# A nanobody on an NlpC/P60 domain: reasoning through the interface

## The starting pose

The target is an NlpC/P60 domain-containing protein from Alphaproteobacteria, and the binder is a nanobody. Every structure and every verdict below is computed, not measured at the bench.

Target sequence: MRALDDVHIANAARRWLGTPYRHQASCLGHGADCLGVIRGVWREVVGEEPQALPPYAPGWARGGDAGALGEAAARWLERETGPQDPPPPGRVLLFRLARQGPITHCGIMVEGGGFVHAYQNRAVTLSRFGRYWQARLAGVFRFPLTEG

Starting nanobody sequence: QVQLVESGGGSVQAGGSLRLSCAASGKIFSILIMGWFRQAPGKEREGVAALATRSGITYYADSVKGRFTVSLDNAKNTVYLQMNSLKPEDTALYYCAARVALEGESERKRSRLYWGQGTQVTVSA

Predicted complex (target, then binder):
């Protein structure tokens, strides 16, 4: 069943392709930022979003705690350790856009070596997980899916 | 809290058809994905077919594509597997599985994976 969940997550993420960029939004087809895509997939595959999810302002990585995205991921997702070459479909990826900078970006791996994300105020798109993104990878996480 | 009950298994000759049903009951807020797995004697359990409820996307094992069809009745929380052109190698214990978001509140409101007890399908040559 874990392989089925991974495929489910990847397909849920692909539904967001083309959603316009909107800061703090998570509305399929109408608006999302990078975190908004993660939130939308959470709602489809995990359940309701946590009510205590902290708000974030524009520039959240520069003006506040640079670890805010990483802290949210650590709190709500499960960090994956071990080989990540490439990360399997369904994983949440965190990135440092500047090599020594804060974690400010995220996306979701899909089949075929790519990932879905809302990057640089552009609509949700699919990018290849190549050398550029590998160099910027700061963490790999799974959605918290429980066996019953 | 949640029970999955399969029905529709049985014996048929090769080339025949069967329709499996799996009804989910209990404290269900929503069903996220439902599907079918099978395990033949001496083999590992394998995924057969599944349906993601919000997107309507279906998944099939290569060995059953074109022969099996999964469908869902949302009103009854019931998934079906229509099995046509059955072959002896389809003989197995068929399990229903569902990832379910439960009714009630918790801070994280996580889904859980549930399994049925299985229904036997036997296809004779």
């Amino acid at each position: 069943m874990r392989a089925l969940d991974d495929v489910h997550i990847a397909n849920a993420a692909r539904r967001w392709l083309g959603t316009p960029y909107r800061h703090q939004a998570s509305c399929l087809g109408h608006g999302a930022d990078c975190l908004g895509v993660i939130r939308g997939v959470w709602r489809e595959v995990v359940g309701e979003e946590p009510q205590a999810l902290p708000p974030y302002a524009p520039g959240w990585a520069r003006g506040g705690d640079a670890g805010a995205l990483g802290e949210a991921a650590a709190r709500w997702l499960e960090r994956e350790t071990g080989p990540q070459d490439p990360p399997p479909p369904g994983r949440v990826l965190l990135f440092r856009l500047a090599r020594q900078g804060p974690i400010t970006h995220c996306g979701i791996m899909v089949e075929g070596g790519g990932f879905v994300h809302a990057y640089q105020n552009r609509a949700v798109t699919l990018s290849r997980f190549g050398r550029y993104w590998q160099a910027r990878l700061a963490g790999v996480f799974r959605f918290p899916l429980t066996e019953g | 809290q949640v029970q999955l009950v399969e029905s529709g298994g049985g014996s048929v000759q090769a080339g025949g058809s069967l329709r499996l049903s799996c009804a989910a009951s209990g404290k269900i807020f929503s069903i996220l994905i439902m599907g079918w797995f099978r395990q033949a004697p001496g083999k590992e359990r394998e995924g057969v077919a599944a349906l993601a409820t919000r997107s309507g996307i279906t998944y099939y094992a290569d060995s059953v594509k074109g022969r099996f069809t999964v469908s869902l009745d949302n009103a009854k929380n019931t998934v079906y597997l229509q099995m046509n052109s059955l072959k002896p190698e389809d003989t197995a214990l068929y399990y229903c599985a569902a990832r379910v978001a439960l009714e009630g509140e918790s801070e994280r409101k996580r889904s859980r994976l549930y399994w049925g007890q299985g229904t036997q399908v036997t296809v004779s040559a």

Residues are numbered sequentially along each chain. In the starting pose, the nanobody's CDR1 and CDR2 cover two target helices: Leu32 lies on the target's Val45 and Val46, Ile33 on Leu4 and His8. CDR3 reaches along the target's 144–148 segment, with Arg99 paired to Asp5 and Lys109 to Glu48. Which of these contacts matter?

## CDR2 and the CDR3 loop

Before I put threonine in place of Ile28 and methionine in place of Arg110 on the order sheet, tell me: do they hurt predicted binding? Ile28, in CDR1, has no steady target contact. Arg110, in CDR3, grazes the target's Val46, Trp76, Pro144 and Thr146.

No, the pair is predicted to be essentially neutral, and the starting design remains the current lead. Met110 now rests on Val46, while Leu113 loses a backbone hydrogen bond with Thr146. Perhaps the two changes offset each other.

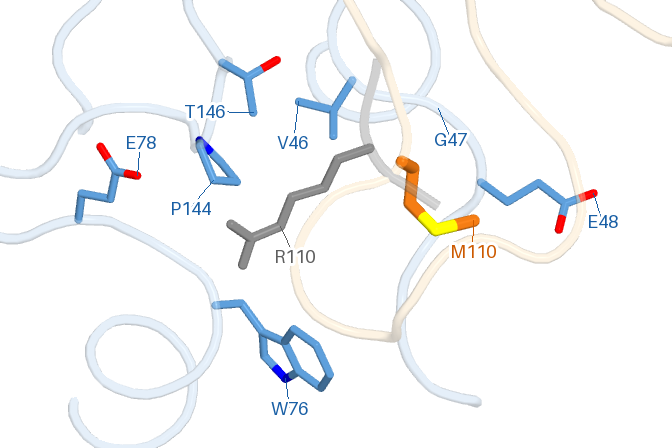
Methionine in place of Arg110, near the target's Val46, Trp76 and Pro144; old side chain gray, new one orange, target residues blue. These views use one predicted model apiece and draw its polar contacts as dashes; only those that persist from model to model count as bonds in the text.

Please excuse the basic question, but what do isoleucine in place of Tyr59, lysine in place of Arg108 and serine in place of Arg110 do to predicted affinity? In CDR2, Tyr59 touches the target's Leu4, Val7 and Asn11, with a hydrogen bond to Asn11. In CDR3, Arg108 lies on Trp76 and Arg110 only grazes its neighbors.

They raise it by a large margin, and this triple mutant becomes the current lead. Ile59 covers Leu4, Val7 and His8; Lys108 bonds to the backbone of Leu77 and touches Pro144; Ser110 bonds to the backbone of Val46. The three arrive together, so none can claim the credit.

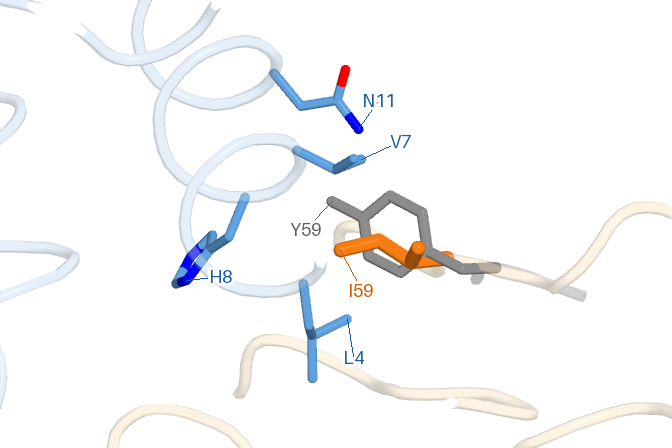
Isoleucine in place of Tyr59, beside the target's Leu4, Val7, His8 and Asn11.

Sort phenylalanine in place of Ile59 plus glutamate in place of Leu113 into one of three bins: stronger predicted binder, weaker, or no change. Ile59 sits on the target's Leu4, Val7 and His8; Leu113, late in CDR3, sits on Met1.

Weaker, by a large margin, so the current lead stands. The model no longer settles on a reliable pose, so there are no new contacts to read. A charged glutamate is probably a poor partner for greasy Met1, though this round cannot separate the two mutations.

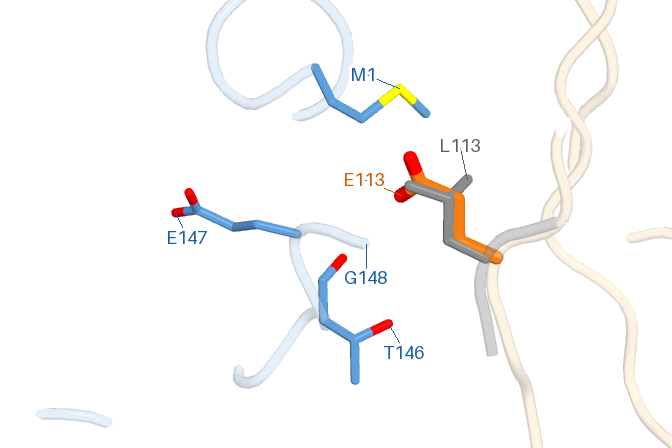
Glutamate in place of Leu113, laid onto the earlier design's pose near the target's Met1, Thr146, Glu147 and Gly148.

Before I put threonine in place of Ala52 on the order sheet, tell me: does it hurt predicted binding? Ala52, in CDR2, lies against the target's His8.

Yes, binding is predicted to suffer badly, and the current lead is kept. Again the model cannot place the complex with confidence. Threonine is bulkier than alanine, so crowding near His8 is a plausible cause, but no contacts are available to confirm it.

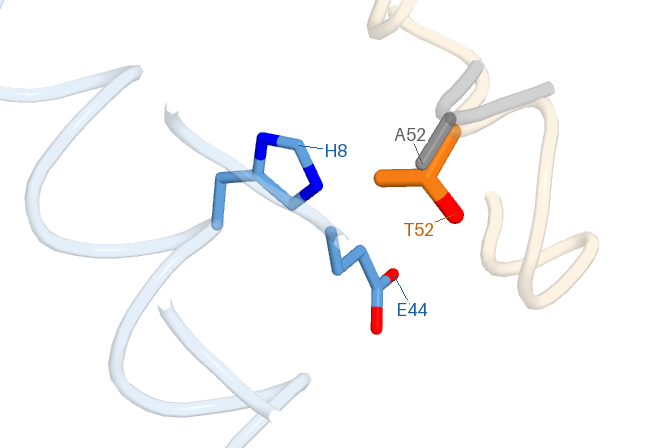
Threonine in place of Ala52, near the target's His8 and Glu44.

## The CDR2 tip and the middle of CDR3

Please excuse the basic question, but what do isoleucine in place of Arg54 and proline in place of Ser106 do to predicted affinity? Arg54, at the CDR2 tip, hydrogen-bonds to the backbone of the target's Arg43. Ser106, in CDR3, grazes Trp76.

They raise it plainly, and the double mutant becomes the current lead. Ile54 settles on Glu44, Pro106 grazes Pro50 and Trp76, and the nanobody's Phe29 picks up Glu48. Removing a positive charge close to Arg43 may help, but proline's share is unknown.

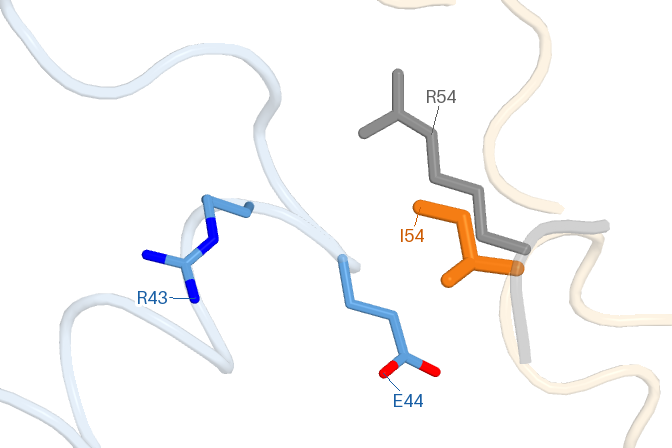
Isoleucine in place of Arg54, near the target's Arg43 and Glu44.

Sort valine in place of Ile57 plus methionine in place of Lys109 into one of three bins: stronger predicted binder, weaker, or no change. Ile57, in CDR2, covers the target's Asn11 and Arg15; Lys109, in CDR3, touches Thr146 and was paired with Glu48 in the starting pose.

Weaker, by a large margin; the current lead holds. No trustworthy pose emerges. Methionine carries no charge to offer Glu48, which may be the problem, but the shorter valine could share the blame.

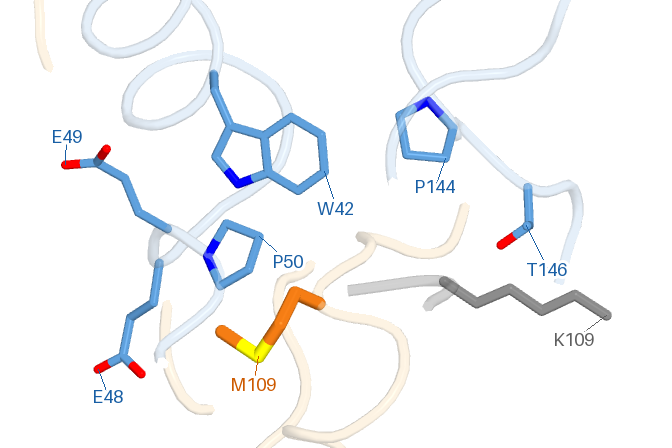
Methionine in place of Lys109, laid onto the earlier design's pose near the target's Trp42, Glu48, Pro50 and Thr146.

Before I put tyrosine in place of Ile59 on the order sheet, tell me: does it hurt predicted binding? Ile59 now rests on the target's Leu4 and Val7.

No, it is predicted to be essentially neutral, and the current lead does not change. Tyr59 keeps both contacts, adds His8 and hydrogen-bonds to it. Lys109 gains Trp42 and Pro50, while Ala50 lets go of Leu4 and Ile57 of Asn11. Both side chains offer a broad nonpolar surface, which probably explains the tie.

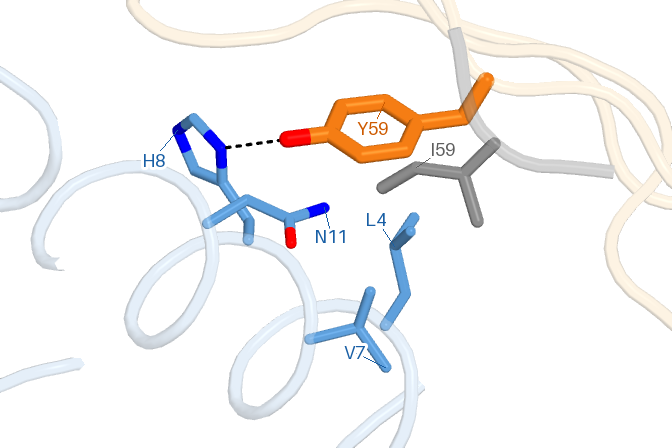
Tyrosine in place of Ile59, near the target's Leu4, Val7, His8 and Asn11.

Please excuse the basic question, but what does that same tyrosine in place of Ile59 do to predicted affinity when methionine also replaces both Lys109 and Ser110? Ile59 touches the target's Leu4 and Val7, Lys109 touches Thr146, and Ser110 bonds to the backbone of Val46.

Together they reduce it sharply, so the current lead survives. Tyr59 still covers Leu4, Val7 and His8 and bonds to Asn11, but Met109 has no steady partner, Met110 moves onto Trp42, and Ile57 loses Asn11 and Arg15. Since the tyrosine alone was neutral, suspicion falls on the two methionines, which lack lysine's charge and serine's hydrogen bond.

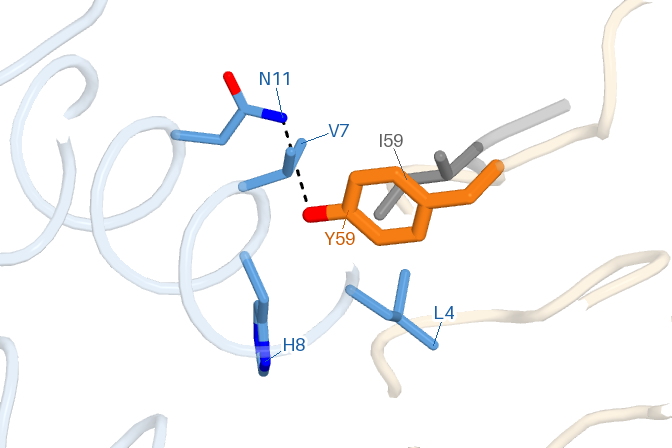
Tyrosine in place of Ile59, from the triple mutant, near the target's Leu4, Val7, His8 and Asn11.

Sort methionine in place of Lys109 plus asparagine in place of Arg112 into one of three bins: stronger predicted binder, weaker, or no change. Lys109 touches the target's Thr146; Arg112, near the end of CDR3, grazes Thr146 and Gly148.

Weaker, by a large margin, and the current lead is retained. Met109 finds Trp42 and Pro50, Asn112 only grazes Thr146, and Leu113 loses a backbone bond with Gly148. Greasy contact may not make up for lysine's missing charge near Glu48, though asparagine's part is unresolved.

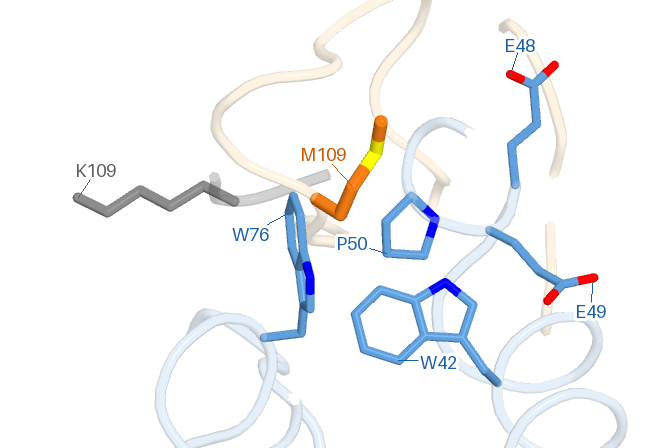
Methionine in place of Lys109, with the old binder laid onto the new pose, near the target's Trp42, Glu48, Pro50 and Trp76.

## CDR1 and the CDR3 backbone

Before I put leucine in place of Ile54 and valine in place of Ser111 on the order sheet, tell me: do they hurt predicted binding? Ile54 lies on the target's Glu44. Ser111, in CDR3, touches Val46, and its backbone bonds to Thr146.

Yes, binding is predicted to suffer badly, and the current lead stays put. The model gives no dependable pose. Valine's side chain cannot hydrogen-bond as serine's can, a possible cause, but the leucine is untested by itself.

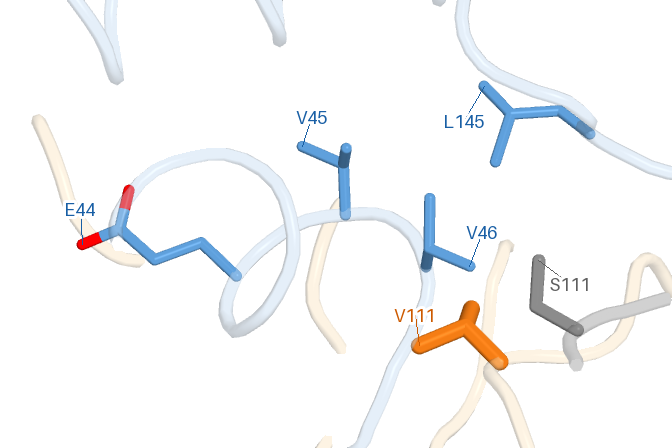
Valine in place of Ser111, near the target's Glu44, Val45, Val46 and Leu145.

Please excuse the basic question, but what do tyrosine in place of Phe29, asparagine in place of Leu32 and tyrosine in place of Lys108 do to predicted affinity? In CDR1, Phe29 touches the target's Glu48 and Leu32 covers Val45 and Val46. Lys108, in CDR3, has no steady contact.

They reduce it sharply; the current lead is unchanged. The whole pose shifts. Tyr29 loses its contact, Asn32 bonds to the backbone of Val45 and Val46, and Tyr108 spreads over Trp42, Pro50 and Trp76. Polar asparagine probably suits the two valines less well than leucine, but three mutations are entangled here.

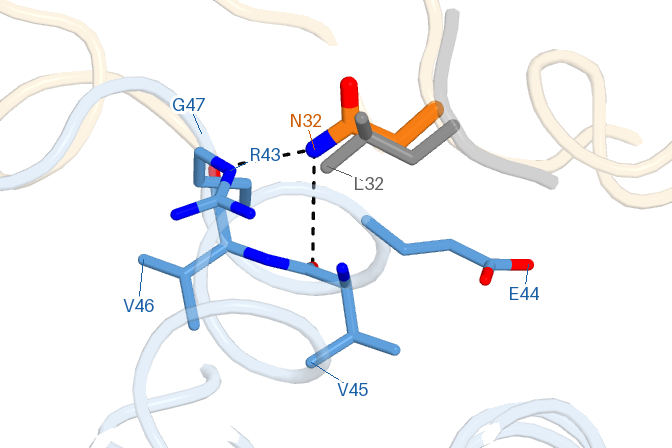
Asparagine in place of Leu32, near the target's Glu44, Val45 and Val46.

Sort leucine in place of Ile33 plus methionine in place of Lys109 into one of three bins: stronger predicted binder, weaker, or no change. Ile33, in CDR1, rests on the target's Leu4 and His8; Lys109 touches Thr146.

Weaker, plainly so, and the current lead remains. Leu33 touches Met1 and His8, Met109 lies on Trp42, Glu48 and Pro50, and Ala50 loses Leu4. Methionine sits beside Glu48 without a charge to answer it, a likely weakness, though the pair is not separated here.

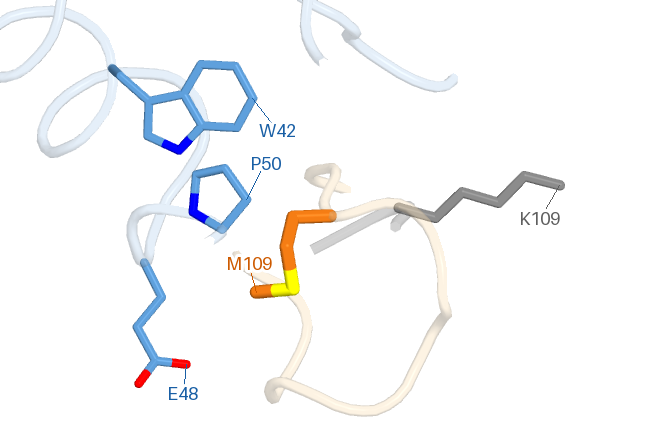
Methionine in place of Lys109, with the old binder laid onto the new pose, near the target's Trp42, Glu48 and Pro50.

Before I put threonine in place of Ser111 and glycine in place of Leu113 on the order sheet, tell me: do they hurt predicted binding? Ser111 touches the target's Val46 and bonds through its backbone to Thr146. Leu113 covers Met1 and Glu147, with backbone bonds to Thr146 and Gly148.

Yes, binding is predicted to suffer plainly, and the current lead carries on. Thr111 bonds to the backbone of Val45, and Gly113 keeps its backbone bonds. But glycine has no side chain to cover Met1, and Leu32 also loses Val46. That missing greasy cover is a likely cause, with threonine's role unclear.

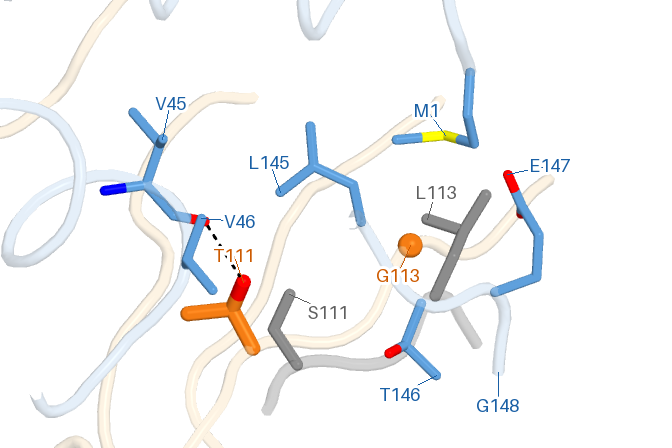
Threonine in place of Ser111 and glycine in place of Leu113, near the target's Met1, Val45, Thr146 and Gly148.

## The CDR1 core, the CDR2 edge and the end of CDR3

Please excuse the basic question, but what does leucine in place of Ile33, on its own, do to predicted affinity? Ile33 rests on the target's Leu4 and His8.

It raises it plainly, and this mutant becomes the current lead. Leu33 keeps only His8, while Leu32 gains Glu44, Ile59 gains His8 and Lys109 gains Trp42; Phe29 loses Glu48 and Ala50 loses Leu4. This mixed ledger does not really explain the gain. It does suggest that methionine at 109 was the harmful half of the earlier pair.

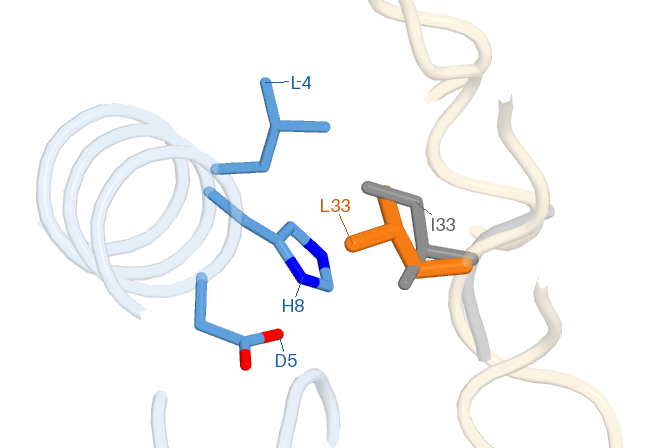
Leucine in place of Ile33, near the target's Leu4, Asp5 and His8.

Sort glutamine in place of Ser55 into one of three bins: stronger predicted binder, weaker, or no change. Ser55, in CDR2, sits against the target's Arg15.

Weaker, by a large margin, so the current lead stays. Yet Gln55 gains hydrogen bonds to His8 and Glu44 and touches Ala12 and Arg15. Meanwhile Leu32 loses Glu44, Ile57 loses Arg15 and Ile59 loses His8. The longer side chain may be crowding its neighbors out.

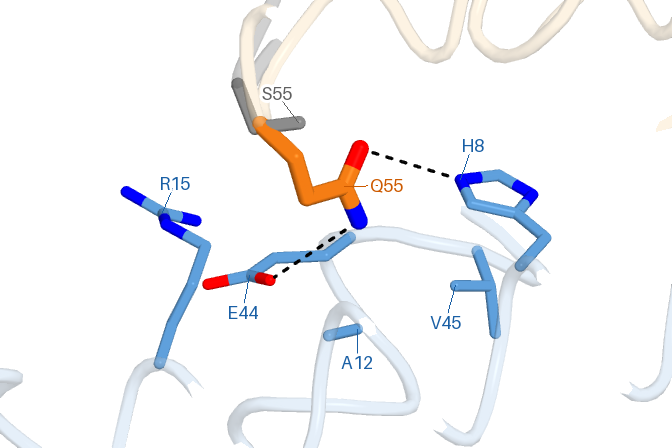
Glutamine in place of Ser55, near the target's His8, Ala12, Arg15 and Glu44.

Before I put isoleucine in place of Arg112 on the order sheet, tell me: does it hurt predicted binding? Arg112 rests on the target's Gly148.

No, it is predicted to be essentially neutral, and the current lead is not replaced. Ile112 merely grazes Thr146, Glu147 and Gly148. Leu33 and Ala50 gain Leu4, while Leu32 loses Glu44 and Ile59 loses His8. With so light a contact before and after, the side chain's charge probably matters little here.

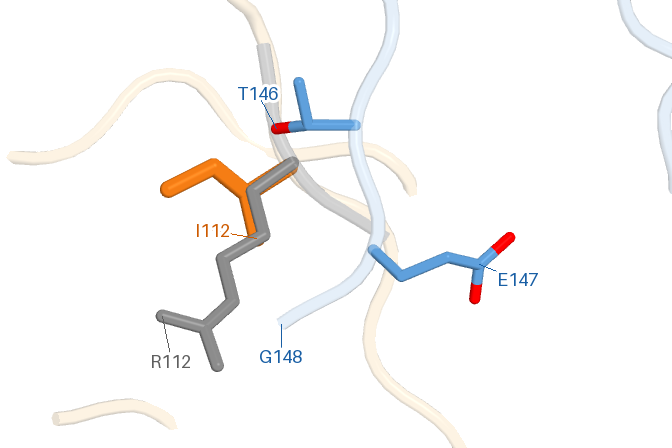
Isoleucine in place of Arg112, near the target's Thr146, Glu147 and Gly148.

## What this target wants from a binder

The best design overall is the one with leucine at 33, predicted to bind far better than the start. It also carries Ile54, Ile59, Pro106, Lys108 and Ser110.

Final nanobody sequence: QVQLVESGGGSVQAGGSLRLSCAASGKIFSILLMGWFRQAPGKEREGVAALATISGITIYADSVKGRFTVSLDNAKNTVYLQMNSLKPEDTALYYCAARVALEGEPEKKSSRLYWGQGTQVTVSA

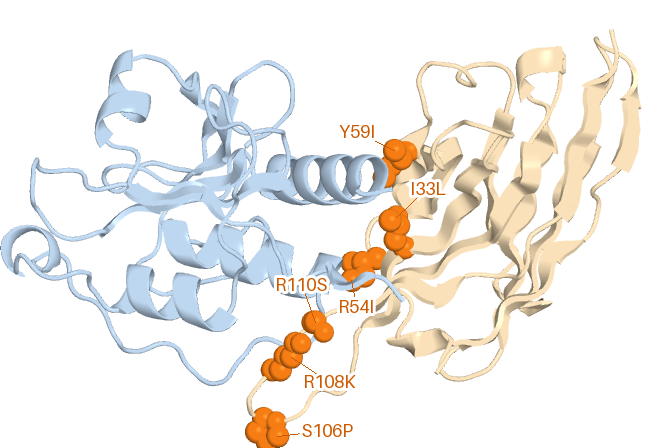
The whole final complex, target pale blue and binder pale orange, with side chains that differ from the start as orange spheres.

The predictions favor a greasy patch over the target's helices: leucine at 32 on Val45 and Val46, leucine at 33 on His8, and isoleucine or tyrosine at 59 on Leu4 and Val7. Position 52 favors small alanine over threonine, and position 55 favors small serine over glutamine, even though glutamine makes more contacts.

In CDR3, keep lysine at 109, facing Glu48. Methionine there accompanies a predicted loss in all four rounds that include it, although always with a partner mutation. Leucine at 113 covers Met1; glutamate and glycine both came with losses, again in pairs. Serine at 111 looks safer than valine or threonine, with the same caveat. Position 112 is tolerant of isoleucine. Arg99, paired with Asp5, was never varied, so its importance is only presumed.

Above all, avoid judging a mutation by its new contacts alone: the predictions favor side chains that fit without displacing their neighbors.